# Mutating a nanobody against a peptidylprolyl isomerase

The starting design was a nanobody with this sequence: QVQLVETGGGLVQPGGSLRLSCTASGFTFSAYAMNWVRQAPGKGLEWLSGIRGYGGTAYYADSVKGRFTISRDNAKNTLYLQMNSLQPDDTAVYFCAKDSAIVALGYDIEGMDIWGQGTQVTVSS

Its target was a eukaryotic peptidylprolyl isomerase: MEWIPVSKDGQVKKRIITQGSGAELPPHGSKVSVHYTGTLTNGKKFDSSVDRGTPFSFNLGLGQVIRGWDLGVKTMKKGEKAILEIPSEYAYGSQEIPKLIPANSTLIFEVELLSWK

All structures and binding effects described here were computed, not measured. Residues are numbered sequentially along each chain, without an antibody numbering scheme.

The nanobody engaged the target mainly through CDR3. Its V103 sat in a hydrophobic pocket formed by target I66, W69 and F109, while A101, I102 and A104 lay against nearby aromatic rings. Main-chain hydrogen bonds tied binder V103 and L105 to target I66 and Q64, and binder D108 and E110 formed salt bridges with target K31. From CDR2, Y54 and G55 reached the target loop around Q95.

## Candidate 1: S100->A

With S100->A, the binder was predicted to bind about as strongly as the parent sequence, meaning the best design so far. This CDR3 residue hydrogen-bonded to target R52 through its backbone, which alanine did equally well. The hydroxyl appeared dispensable, but the mutation was not kept.

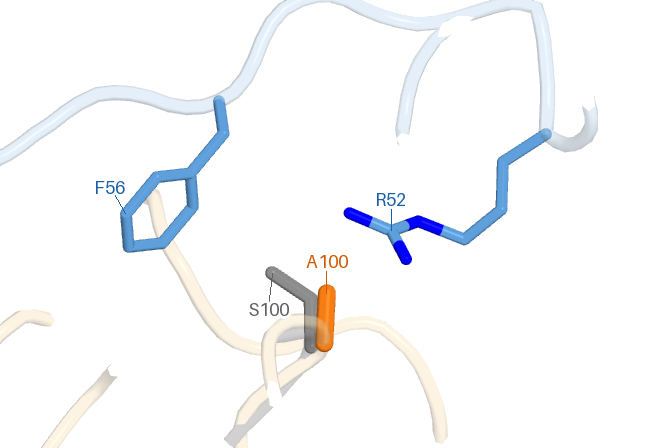
S100->A is shown near target R52 and F56, with the old side chain gray, the new one orange and target residues blue. Here and below, any dashes link polar atoms that lie close in one sampled model; the description keeps to bonds found in a majority of the models.

## Candidate 2: G53->A

G53->A seemed to leave predicted affinity intact. Neither residue at this CDR2 position made a lasting contact with the target. A hydrogen bond appeared elsewhere, from binder Y107 to the backbone of target L62, without evident benefit. The parent sequence stayed as it was.

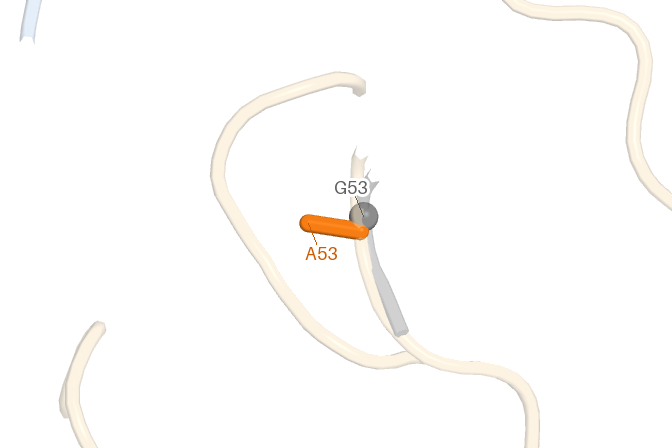
G53->A is shown with no target residue close enough to draw.

## Candidate 3: V103->F

Computed affinity after V103->F was greatly reduced. Phenylalanine retained valine's backbone hydrogen bonds and pocket contacts, and also reached target Y36, F56 and V65. Nearby, binder I102 gained contact with target I101, while binder L105 lost its contact with target I66. The ring may have overfilled the pocket and shifted the loop, since touching more residues need not mean fitting better. Valine was retained.

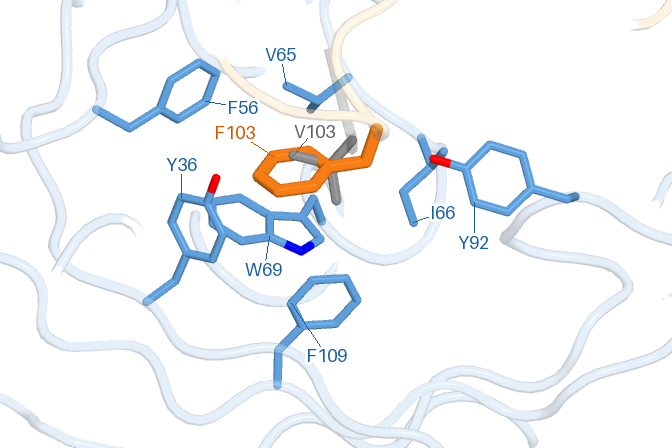
V103->F is shown among target Y36, F56, I66, W69 and F109.

## Candidate 4: Y107->G

With Y107->G in place, the modelled binder plausibly bound the target better. The CDR3 tyrosine had rested against target Q64, whereas glycine only grazed it. That loss of contact does not explain the gain, though glycine may have let the loop turn with less strain. This candidate became the parent sequence.

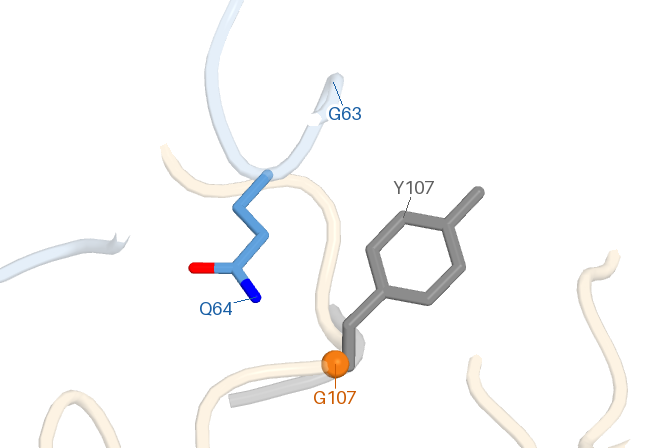
Y107->G is shown beside target G63 and Q64.

## Candidate 5: G106->K

Were G106->K adopted, the target was expected to be held about equally tightly. Glycine had hardly met target Q64, while lysine lay against it and added a hydrogen bond between their backbones. The cost of ordering a long, flexible side chain may have offset these additions. The parent sequence kept G106.

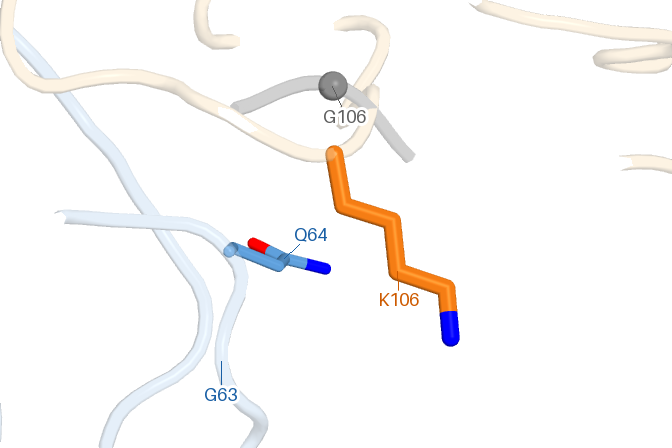
G106->K is shown next to target G63 and Q64.

## Candidate 6: A31->Y

The A31->Y candidate was predicted to bind more strongly than the parent sequence. In CDR1, alanine had scarcely reached target I97 and L100. Tyrosine settled against both, and binder Y54 also gained contact with I97. A broad ring probably covered this hydrophobic stretch of loop better than a methyl group could. The mutation was carried forward.

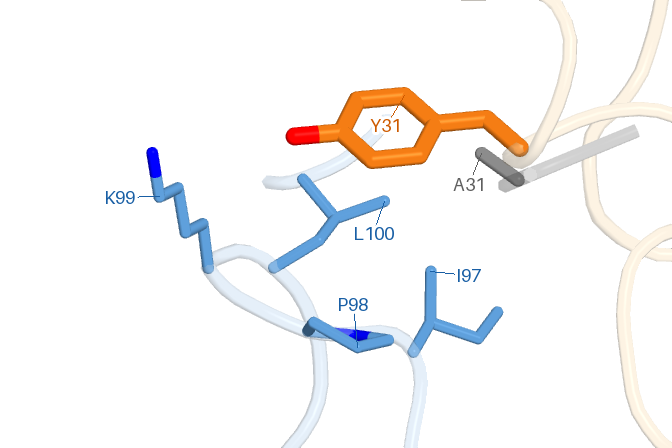
A31->Y is shown with target I97, P98, K99 and L100.

## Candidate 7: G107->N

G107->N seemed to diminish computed affinity. In the current parent sequence, G107 hydrogen-bonded to target Q64 through its backbone. Asparagine also bonded to Q64, but neighbouring binder D108 traded its packing against target F58 for Q64. Both tyrosine and asparagine had now fared worse than glycine, suggesting that this part of CDR3 was best left without a side chain. Glycine stayed.

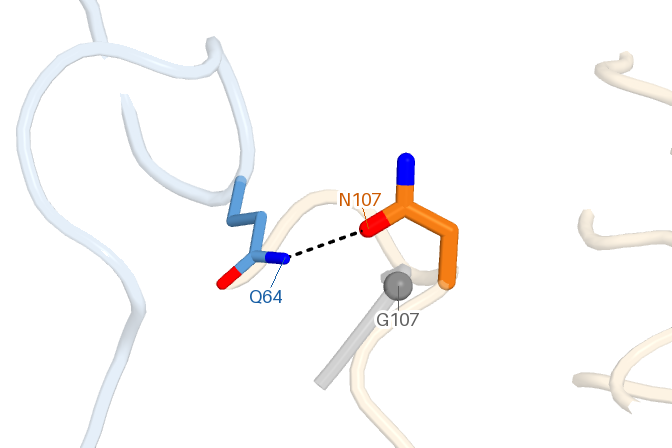
G107->N is shown beside target Q64.

## Candidate 8: A101->K/L105->I/D108->S

Predicted affinity after A101->K/L105->I/D108->S fell sharply. Lysine kept alanine's contacts with target Y36 and F56 and reached S48 and S49, but brought a positive charge close to target R52. Isoleucine preserved leucine's contacts and added target G63. Serine touched target Q64, giving up aspartate's links to K31, S57 and F58.

Elsewhere, binder S100 and V103 lost their backbone hydrogen bonds to target R52 and Y92, although the binder's own R52 gained one to target A91. Charge repulsion and crowding were plausible causes, but no single mutation could be blamed. None was kept.

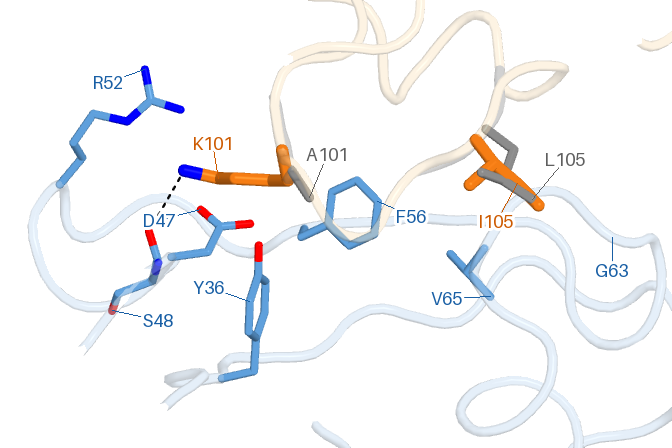
A101->K and L105->I are shown with target Y36, S48, R52, F56, G63 and V65.

## Candidate 9: D108->L

With D108->L in place, the binder plausibly bound worse, according to the prediction. Aspartate had formed a salt bridge with target K31 and a hydrogen bond to S57, and had leaned on F58. Leucine kept only the F58 contact, and binder G107 lost its bond to target Q64. A purely hydrophobic side chain apparently could not replace the polar contacts along these target strands, so the mutation was dropped.

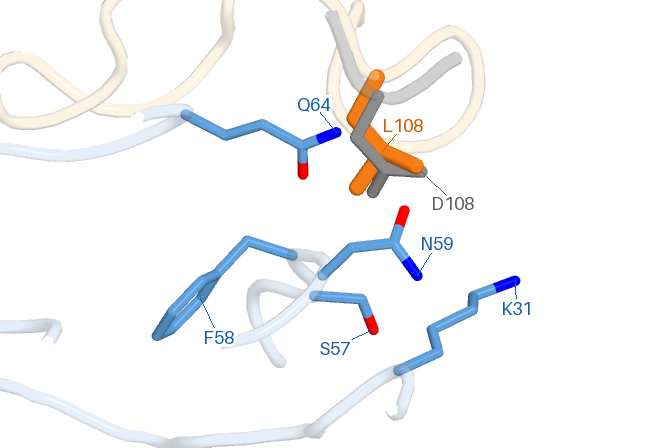
D108->L is shown near target K31, S57, F58 and Q64.

## Candidate 10: D108->N

With D108->N adopted, the target was expected to be held more tightly. Asparagine gave up the salt bridge to target K31, hydrogen-bonded to the backbone of S57 and lay against F58 and Q64. Binder A104 lost contact with target F56. Set beside the leucine result, this suggested that hydrogen bonding mattered more here than charge, perhaps because a neutral amide is easier to withdraw from water. N108 entered the parent sequence.

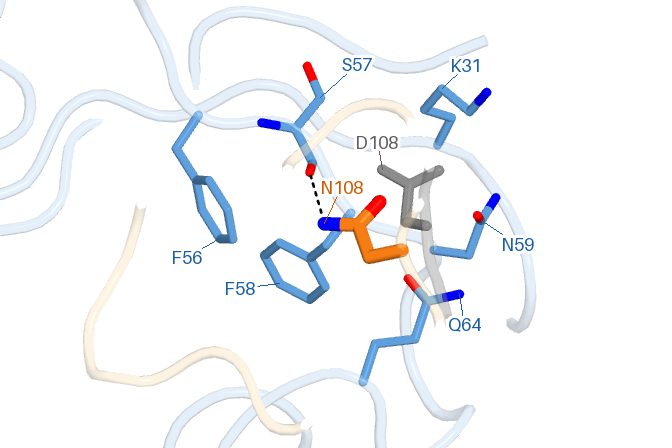
D108->N is shown with target K31, S57, F58 and Q64.

## Candidate 11: G55->Y/V103->K/L105->A

The G55->Y/V103->K/L105->A candidate was predicted to bind far more weakly than the parent sequence. Tyrosine in CDR2 rested on target Q95, which glycine had only brushed. Lysine placed a charged side chain among target Y36, F56, I66, W69 and F109. Alanine kept the backbone bond to target Q64 but lost leucine's packing against Q64, V65 and I66, and binder A101 parted from target Y36.

Burying a charge and removing hydrophobic contact could each have been costly, though their effects were not separated. All three mutations were discarded.

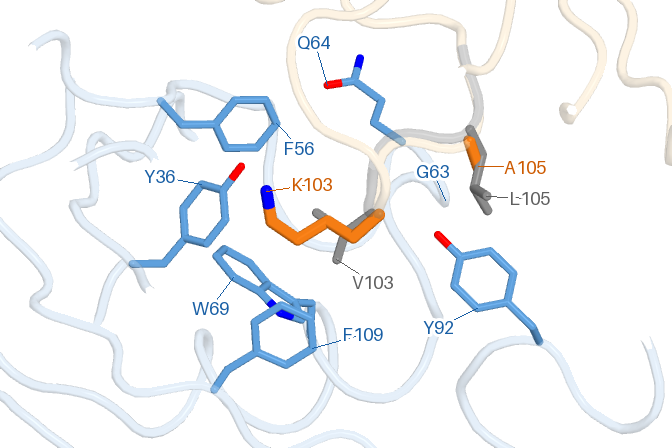
V103->K and L105->A are shown among target Y36, F56, Q64, W69, Y92 and F109.

## Candidate 12: D99->I/L105->F/E110->D

D99->I/L105->F/E110->D seemed to enhance modelled affinity. D99 had made no stable target contact, whereas isoleucine reached target F56. Phenylalanine kept the backbone bond to target Q64 and the packing against V65 and I66, while exchanging packing on Q64 for Y92. The shorter D110 preserved the salt bridge with target K31. Binder A104 regained target F56, and binder N108 lost target Q64.

Better coverage of the target's aromatic residues was a reasonable explanation, but the credit belonged to the set. All three were carried forward.

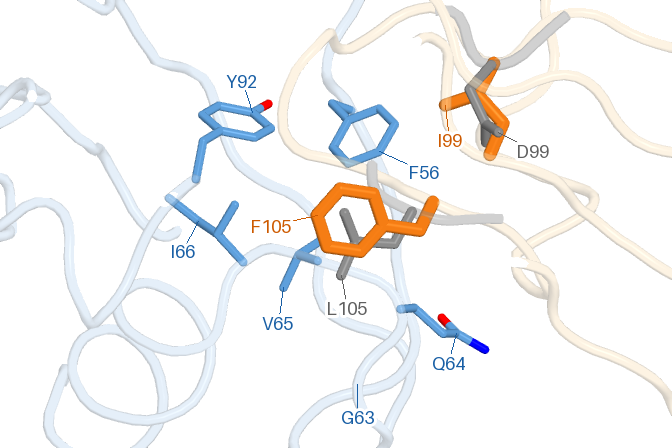
L105->F and D99->I are shown with target F56, Q64, V65, I66 and Y92.

## Candidate 13: Y31->W

Computed affinity after Y31->W was essentially unchanged. Tryptophan covered target I97 and L100 as tyrosine had, adding contact with K99 and a hydrogen bond to the backbone of P98. Binder N108 also regained target Q64. Either aromatic residue apparently supplied what this patch needed, and Y31 remained.

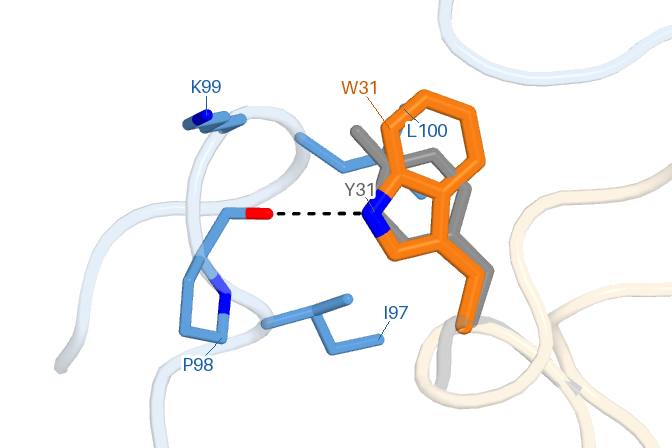
Y31->W is shown against target I97, P98, K99 and L100.

## Candidate 14: N108->S

With N108->S in place, the modelled binder plausibly bound about the same. Serine reproduced asparagine's hydrogen bond to the backbone of target S57 and its contact with F58. This supported the idea that a compact, neutral, polar residue suited the position. The parent sequence retained N108.

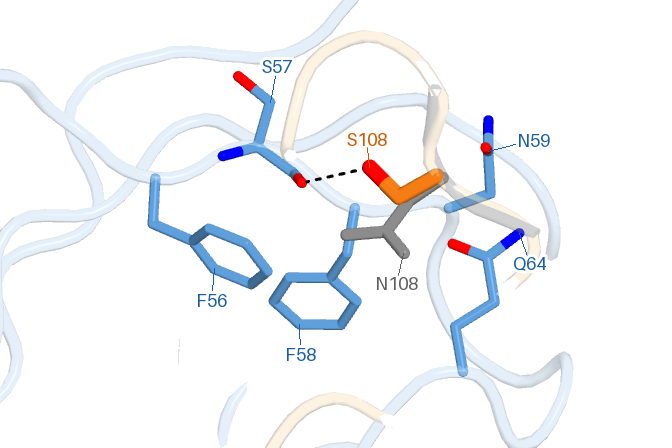
N108->S is shown beside target S57, F58 and N59.

## Candidate 15: G111->F

Were G111->F adopted, the target was expected to be held much more weakly. This CDR3 glycine had only skimmed target F56 and S57, while phenylalanine pressed against both, along with F58 and Q64. Binder I99 lost target F56, binder V103 lost its hydrogen bond to target Y92, and binder N108 switched its bond from target S57 to N59. The ring probably wedged the loop out of position, and glycine was kept.

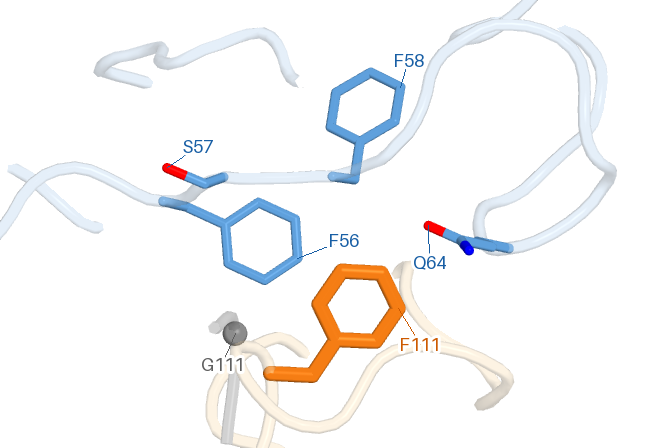
G111->F is shown with target F56, S57, F58 and Q64.

## The resulting design

Candidate 12 was the best overall, with this sequence: QVQLVETGGGLVQPGGSLRLSCTASGFTFSYYAMNWVRQAPGKGLEWLSGIRGYGGTAYYADSVKGRFTISRDNAKNTLYLQMNSLQPDDTAVYFCAKISAIVAFGGNIDGMDIWGQGTQVTVSS

It carried A31->Y/D99->I/L105->F/Y107->G/D108->N/E110->D. It was predicted to bind far better than the starting design, and its interface was modelled with confidence.

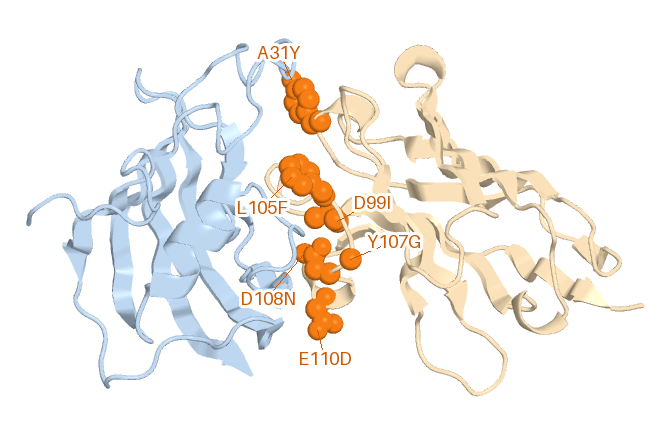
The final complex is shown with the target pale blue, the binder pale orange and the mutated side chains as orange spheres.

## What this target wants from a binder

The predictions favored a CDR3 anchored by backbone hydrogen bonds to target D47, R52, Q64, I66 and Y92, with a compact valine at binder position 103 in the hydrophobic pocket. Around that anchor, they favored an aromatic residue at binder position 31 over target I97 and L100, and a neutral hydrogen-bonding residue at 108 beside target S57. Hydrophobic I99 and F105 were favored as a set with D110, whose acidic side chain paired with target K31.

The predictions argued against bulk at binder positions 103 and 111, against replacing glycine at 107, and against leucine at 108. Lysine at 101 or 103 also looked risky, although each was tried only alongside other mutations. Added contacts often brought no predicted benefit, and the largest losses all came with disruption of contacts that CDR3 already made.